# A minibinder against a Rop-like nitrogen fixation protein

The site on this Rop-like family nitrogen fixation protein from Pseudomonadota posed a problem of mixed chemistry. Along one helix it ran from a cluster of lysines, through a greasy stretch of alanine and methionine, to a cluster of acids. A binder had to cover the nonpolar middle while accommodating opposite charges at either end.

Target sequence: MSEIDDLKAEIKKLSAKAMQAKMDLHDLSEELPINWPTIPEVAQKAHEAFAELEKKRAKLKSLETV

Starting 91-residue binder: SIFREIEEFFIYALRVVRILARSRRLSRRDRIRIVRRLISTAKRLGAELYEAVLSDDDIDEETHRTYYEMIFEALYELYRLLRRLRRQSNQ

A model of the two together, with the target as the first chain:
């Protein structure tokens, strides 16, 4: 597979991961105060997922504009 | 298929929300129990959709987003009703 095709496949999976992290964060917010000790972990997972997704989307854009 | 299951759940959940919001026959506790069961189902379907995307390269990003949004919309309405039912216990 080409580098671009591999990156697109990776972005698809990262997008799904980010959407799941978004749902987890939303669910936690709705259930508070239940599970309040998990706030740092859930927030960190969401942050990491969106940061990685953004990085890979930026890489893809750079490869497709050259 | 997971997609048909999500579609059927979305329709069913929104119908149940309307029924429970107006019900005079079910106790508040019973209505909360039903809503929580549907929330649990929505979470399971979200996890199954995620796993399907990880294992099946033919599911594109637009398809995933469409079905995720159906789950999320149903979940949003279920939590909205749950918040209303919980407030009634404080009155």

All structures and binding outcomes here were computed, and none was measured. The binder met the target through its helices 2 and 3 and the loop between them. Each variant was made from, and compared with, the best design so far, and every edited residue belonged to the binder.

## The loop and its flanking helices

The first variant combined Asp60Glu and Glu61Ile. Asp60 grazed target Lys12, while Glu61 hydrogen-bonded to target Ser15 and formed a salt bridge with target Arg57. With these edits introduced, predicted binding was looser. Glu60 still only grazed Lys12, and Ile61 lay against target Ile11 and Lys12. Losing the polar contacts may have hurt, but neither edit was tested alone.

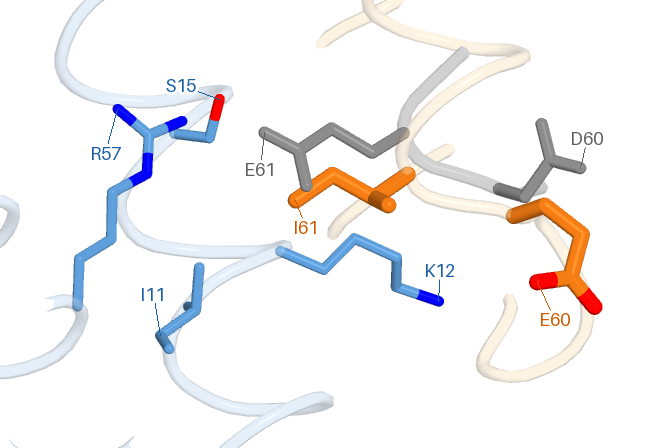
Glu61Ile and Asp60Glu near target Ile11, Lys12, Ser15 and Arg57, with old side chains gray, new ones orange and target residues blue. Each close-up shows one of several predicted models, with close polar atoms joined by dashes; the text goes by what most predictions agree on, which may be fewer bonds.

Next came Tyr50Glu with Glu61Lys. Tyr50 rested on target Ala16, Lys17 and Gln20, and Glu61 paired with target Ser15 and Arg57. The modelled hold became far looser, with no reliable placement of the binder. Charge beside Ala16, or a lysine facing Arg57, could have been responsible.

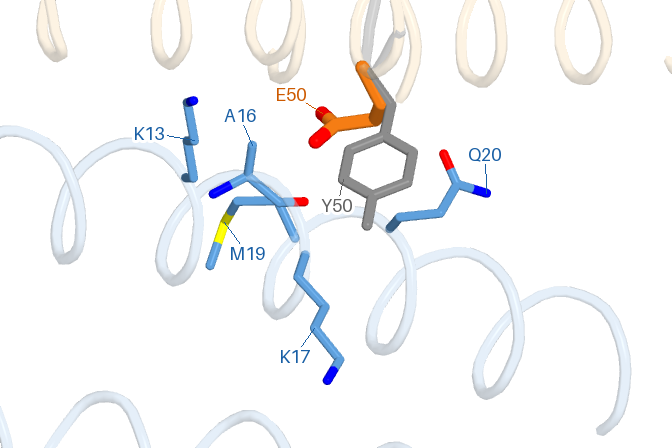
Tyr50Glu laid onto the earlier design's pose, near target Ala16, Lys17 and Gln20.

Lys43Leu replaced a helix 2 lysine lying against target Asp27. Under this edit, predicted affinity fell steeply, and the complex could not be modelled with confidence. The acidic end of the site probably favored a positive neighbor over a hydrocarbon.

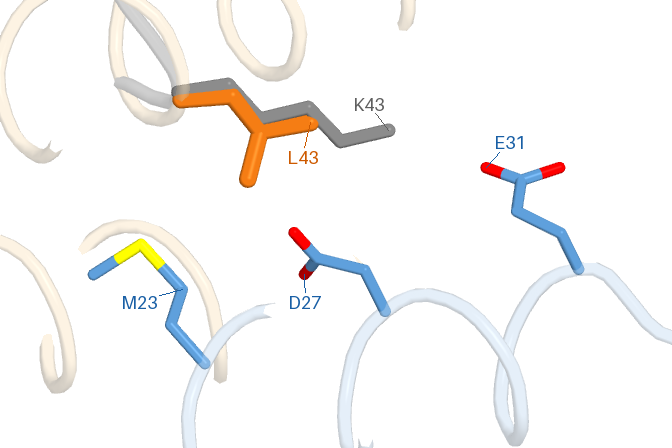
Lys43Leu laid onto the earlier design's pose, near target Met23, Asp27 and Glu31.

## The acidic end and the polar margins

Asp56Ser was paired with Tyr79His. Asp56 brushed target Lys12; Tyr79 spanned target His26, Asp27, Glu30 and Glu31, hydrogen-bonding to Asp27 and Glu31. Against the best design so far, predicted binding was weaker. Ser56 gained a backbone hydrogen bond to Lys12 as binder Asp57 lost one. His79 reached only His26 and Glu30, suggesting that the smaller ring covered too little.

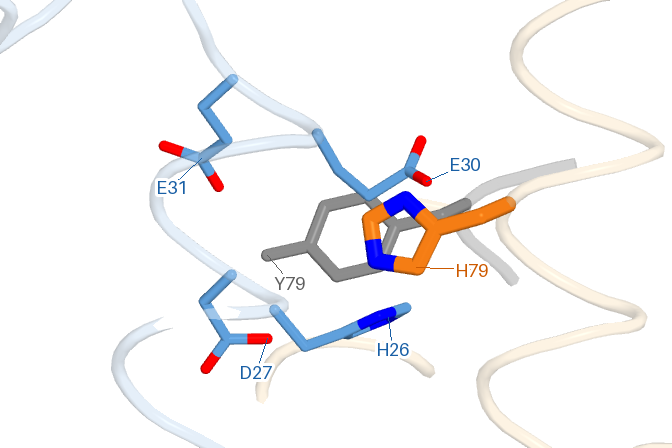
Tyr79His beside target His26, Asp27, Glu30 and Glu31.

Glu61Gln and Phe72Ile altered the partner of target Ser15 and Arg57 and a ring resting on target His26. What they did was reduce predicted binding. Gln61 scarcely reached its former partners, and Ile72 touched target Met23 instead of His26. Either loss could have mattered.

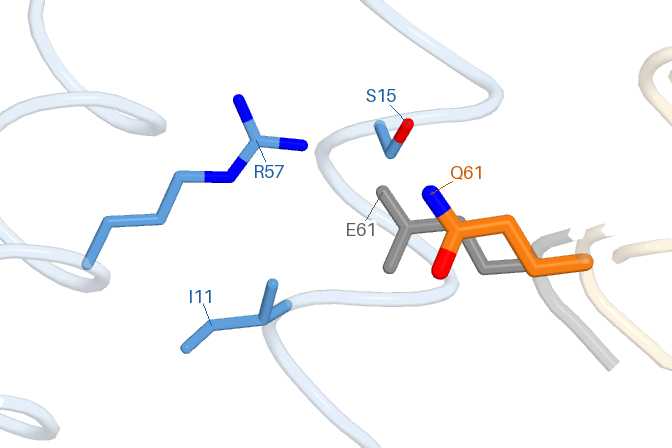
Glu61Gln near target Ile11, Ser15 and Arg57.

Ala47Met lengthened a residue that just reached target Gln20. The model returned essentially unaltered binding. Met47 did lie against Gln20, but nonpolar contact with this polar side chain apparently added little.

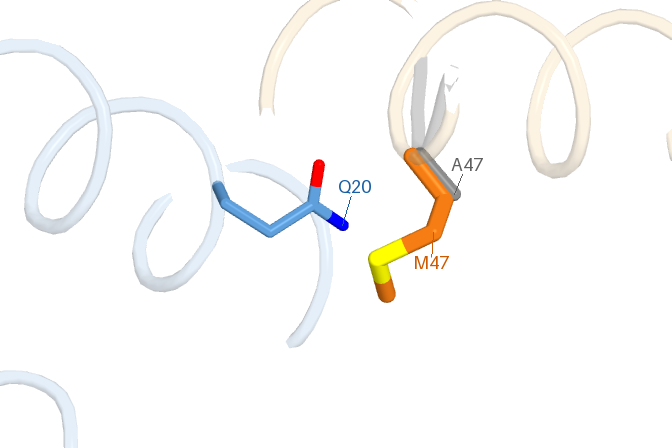
Ala47Met beside target Gln20.

Leu54Ile was combined with Glu61Ile. Leu54 leaned on target Lys13, and Glu61 engaged target Ser15 and Arg57. With both introduced, predicted binding held steady. Ile54 hardly touched Lys13, Ile61 rested on target Lys12, and binder Asp56 gained a backbone hydrogen bond to that lysine. Glu61's polar contacts therefore seemed dispensable, at least in this setting.

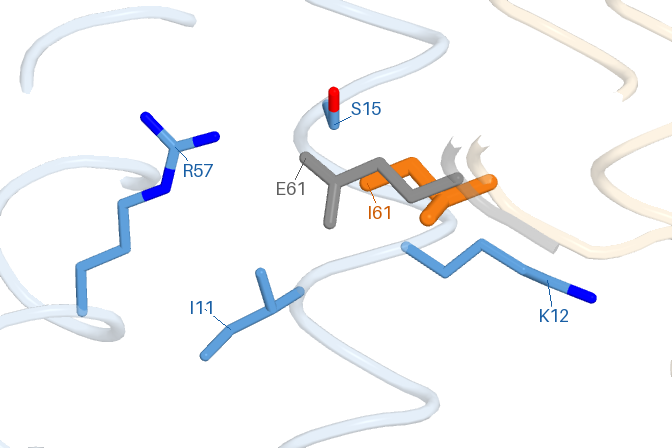
Glu61Ile near target Ile11, Lys12, Ser15 and Arg57.

Tyr79Phe removed only the hydroxyl that bonded to target Asp27 and Glu31. The computed hold was looser. Phe79 kept contact with target Glu30 and Glu31 but made no hydrogen bonds, suggesting that these carboxylates wanted a donor as well as a ring.

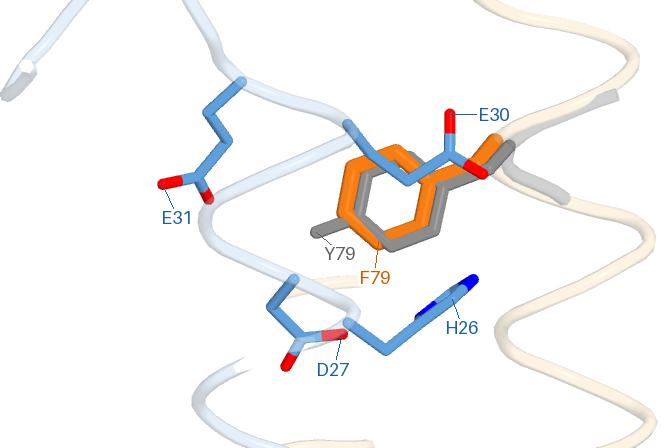
Tyr79Phe beside target His26, Asp27, Glu30 and Glu31.

Lys43Pro and Ile59Ala changed the neighbor of target Asp27 and a loop residue with a backbone hydrogen bond to target Lys12. Under these edits, expected affinity dropped sharply, and no dependable pose emerged. Proline removed the charge and may also have distorted helix 2, though Ala59 could have contributed.

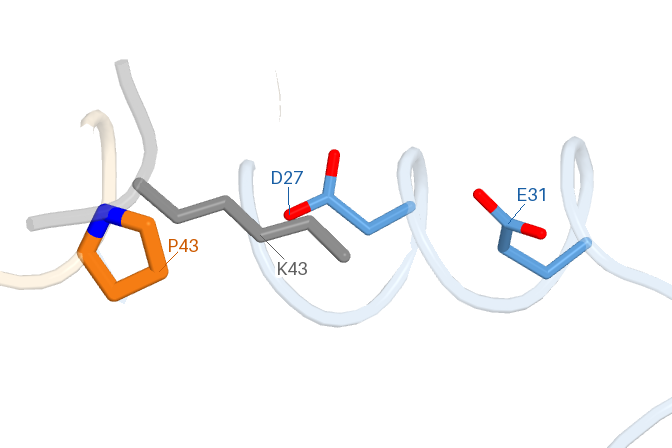
Lys43Pro laid onto the earlier design's pose, near target Asp27 and Glu31.

## Helix 2, the loop and the target's lysines

Ala47Arg came with Tyr50Thr. Ala47 grazed target Gln20, and Tyr50 covered target Ala16, Lys17 and Gln20. Compared with the starting binder, still the best design so far, predicted binding was stronger, and both edits were carried forward. Arg47 only grazed Gln20, whereas Thr50 hydrogen-bonded to it. Binder Leu54 gained contact with Lys17 and a backbone hydrogen bond to target Lys13, and binder Asp57 formed a salt bridge with Lys13, although Glu61 lost its bridge to target Arg57. Removing the bulky ring may have let helix 2 settle closer, but the edits were not separated.

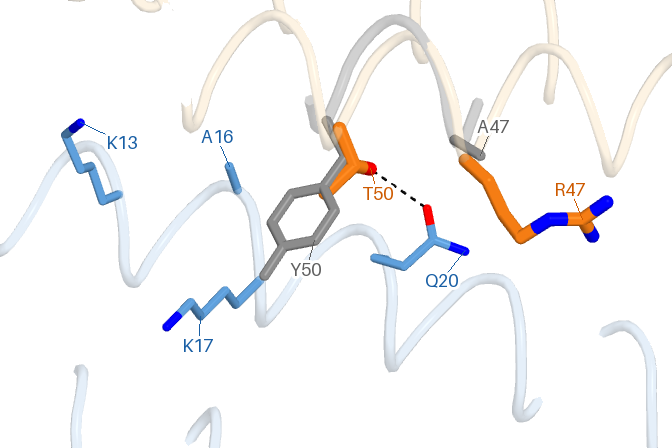
Tyr50Thr and Ala47Arg near target Lys13, Ala16, Lys17 and Gln20.

Thr50Ser and Arg65Tyr changed the new partner of target Gln20 and a residue skimming target Met19. Together they greatly reduced predicted binding. Tyr65 lay on Met19, but Ser50 left Gln20, and the recently gained contacts of binder Leu54 and Asp57 disappeared. Threonine's methyl group may have helped seat the helix, or Tyr65 may have shifted it.

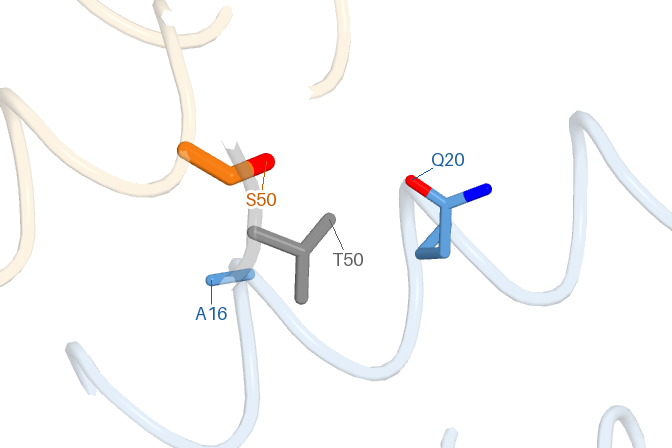
Thr50Ser near target Ala16 and Gln20.

Asp57Tyr was paired with Glu61Asp. Binder Asp57 held target Lys12 by a backbone hydrogen bond and Lys13 by a salt bridge, while Glu61 now only brushed target Lys12 and Ser15. The model indicated impaired binding. Tyr57 kept neither bond, Asp61 remained marginal, and binder Arg65 came close to the like-charged target Arg57. Losing the acid beside the lysines was a plausible cause.

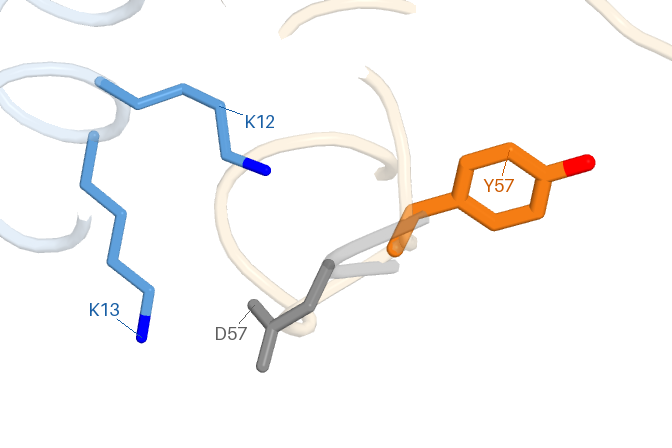
Asp57Tyr beside target Lys12 and Lys13.

Leu54Gln replaced a side chain lying along target Lys13 and Lys17. With it introduced, predicted binding loosened. Gln54 hydrogen-bonded to the Lys13 backbone but lost Lys17. Lysines have long hydrocarbon stems, which leucine probably suited better.

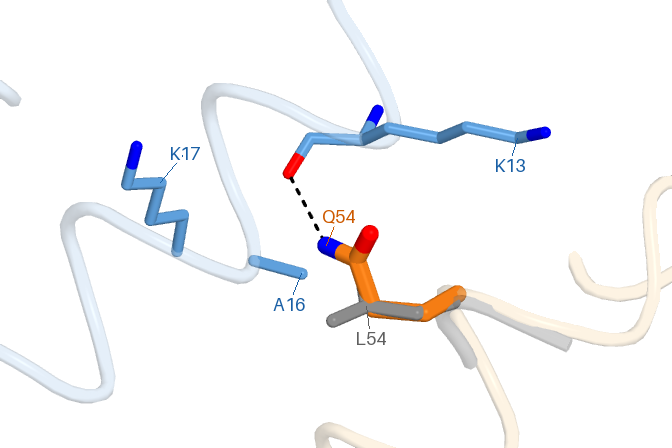
Leu54Gln near target Lys13, Ala16 and Lys17.

## Helix 3, from the methionines to the acids

Tyr76Ser shrank a residue with no consistent target contact. The modelled hold became tighter, and the edit was kept. Ser76 only skimmed target His26, so the contacts did not explain the gain.

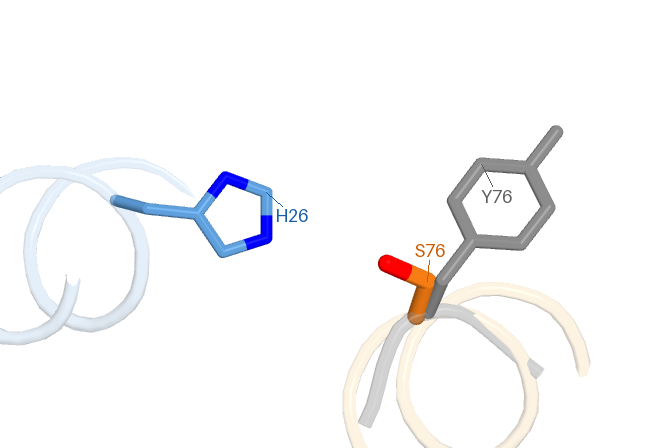
Tyr76Ser near target His26.

Tyr68Phe was combined with Phe72Tyr. Tyr68 covered target Met19 and Met23 and hydrogen-bonded to the Met19 backbone; Phe72 rested on target His26. Under these edits, predicted affinity stayed about level. Phe68 retained both methionines, while Tyr72 hydrogen-bonded to His26 and also reached target Lys22 and Met23. The new contacts may merely have offset the cost of burying a polar group.

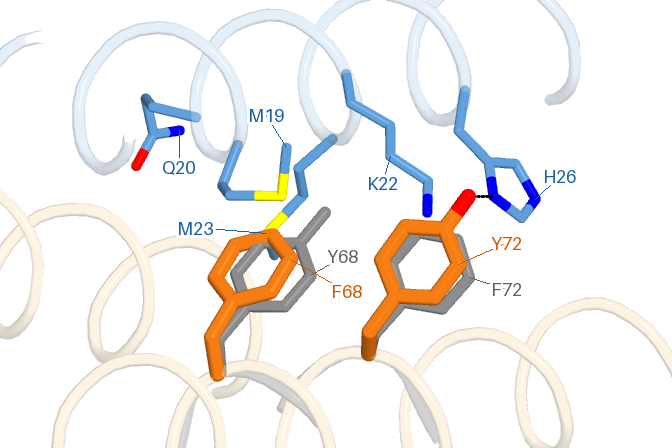
Tyr68Phe and Phe72Tyr near target Met19, Lys22, Met23 and His26.

Tyr68Phe alone again removed the hydroxyl bonded to target Met19. Against the best design so far, predicted binding was equivalent. The ring still covered both methionines, so it apparently mattered more than the hydrogen bond.

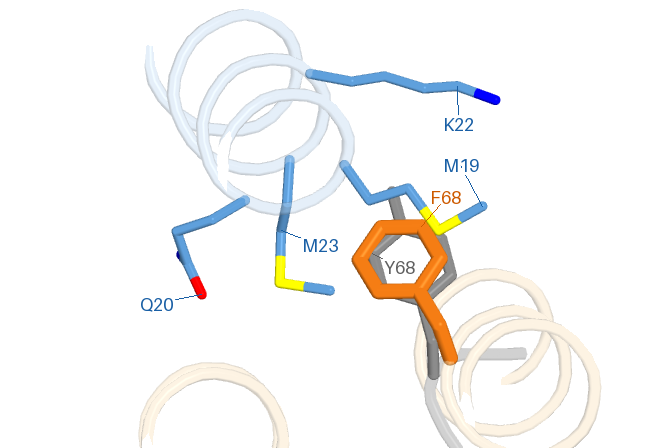
Tyr68Phe beside target Met19, Gln20, Lys22 and Met23.

Arg65Leu then accompanied Tyr68Phe. Arg65 barely reached target Met19, and Tyr68 lay across both methionines. This pair boosted predicted binding, and both edits were carried forward. Leu65 settled on Met19 alongside Phe68, and binder Glu61 engaged target Ser15 and Arg57, although Tyr79 lost its bond to target Asp27. Since Tyr68Phe alone had been neutral, Leu65 probably supplied the gain, perhaps together with Phe68, by replacing a charge with compact nonpolar cover.

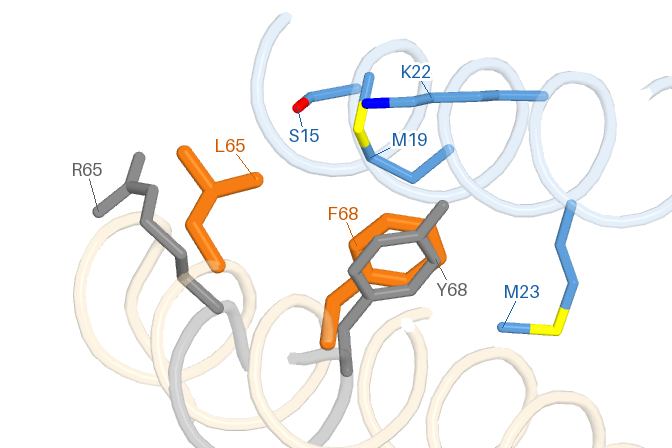
Arg65Leu and Tyr68Phe near target Ser15, Met19, Lys22 and Met23.

Tyr79Glu replaced the ring spanning target His26, Asp27, Glu30 and Glu31, which was still hydrogen-bonded to Glu31. The model gave impaired binding. Glu79 bonded to His26 but sat close to Asp27 and Glu30, where repulsion was likely, and binder Lys43 lost a salt bridge to Glu31.

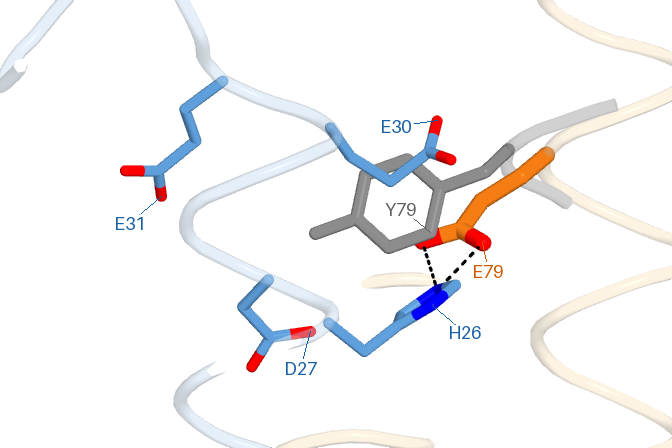
Tyr79Glu beside target His26, Asp27, Glu30 and Glu31.

Ile59Glu was paired with Tyr79Asn. Ile59 made a backbone hydrogen bond to target Lys12, and Tyr79 covered the acidic end. With these introduced, predicted binding was much looser. Glu59 kept the backbone bond, but Asn79 reached only target His26 and Glu30, and binder His64 lost target Ala16 and Met19. Lost coverage probably contributed, though the share of each edit was unclear.

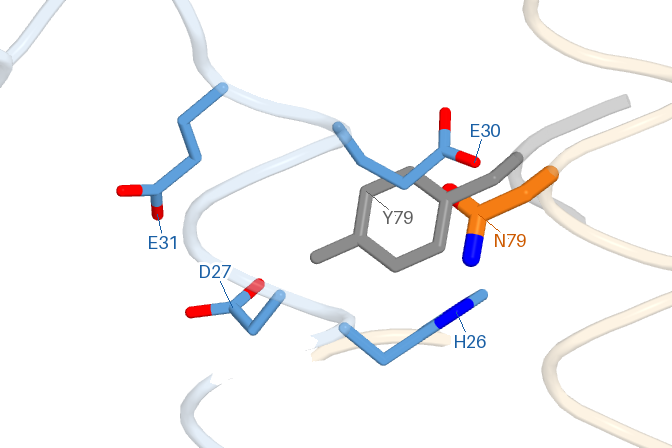
Tyr79Asn beside target His26, Asp27, Glu30 and Glu31.

## The whole interface

The best design overall carried Ala47Arg, Tyr50Thr, Arg65Leu, Tyr68Phe and Tyr76Ser. It was predicted to bind far better than the starting binder, with a confidently modelled interface.

Final sequence: SIFREIEEFFIYALRVVRILARSRRLSRRDRIRIVRRLISTAKRLGRELTEAVLSDDDIDEETHLTYFEMIFEALSELYRLLRRLRRQSNQ

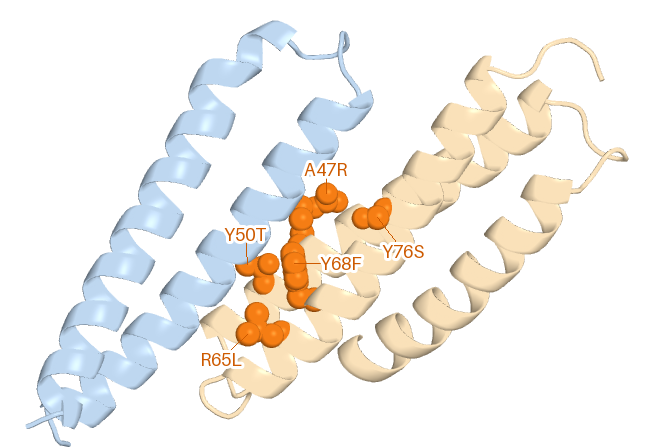
The final complex, with the target pale blue, the binder pale orange and side chains that differ from the start as orange spheres.

In the middle of the site, the predictions favored nonpolar cover for target Met19 and Met23, supplied by binder Leu65, Phe68, Ile71, Phe72 and Leu75. At the basic end, they favored binder Leu54 along the lysine stems and Asp57 beside target Lys13, with nearby Thr50 hydrogen-bonding to target Gln20. Binder Glu61 paired with target Ser15 and Arg57 but was sometimes replaceable. At the acidic end, they favored binder Lys43 and Tyr79, with both its ring and its hydroxyl, while the unedited Arg83 paired with target Glu30. Serine was preferred to tyrosine at binder position 76, for unclear reasons.

The predictions argued against removing the positive charge at binder position 43, putting glutamine at 54, or placing an acid, a smaller side chain or a bare ring at 79. Added contacts alone did not ensure better predicted binding.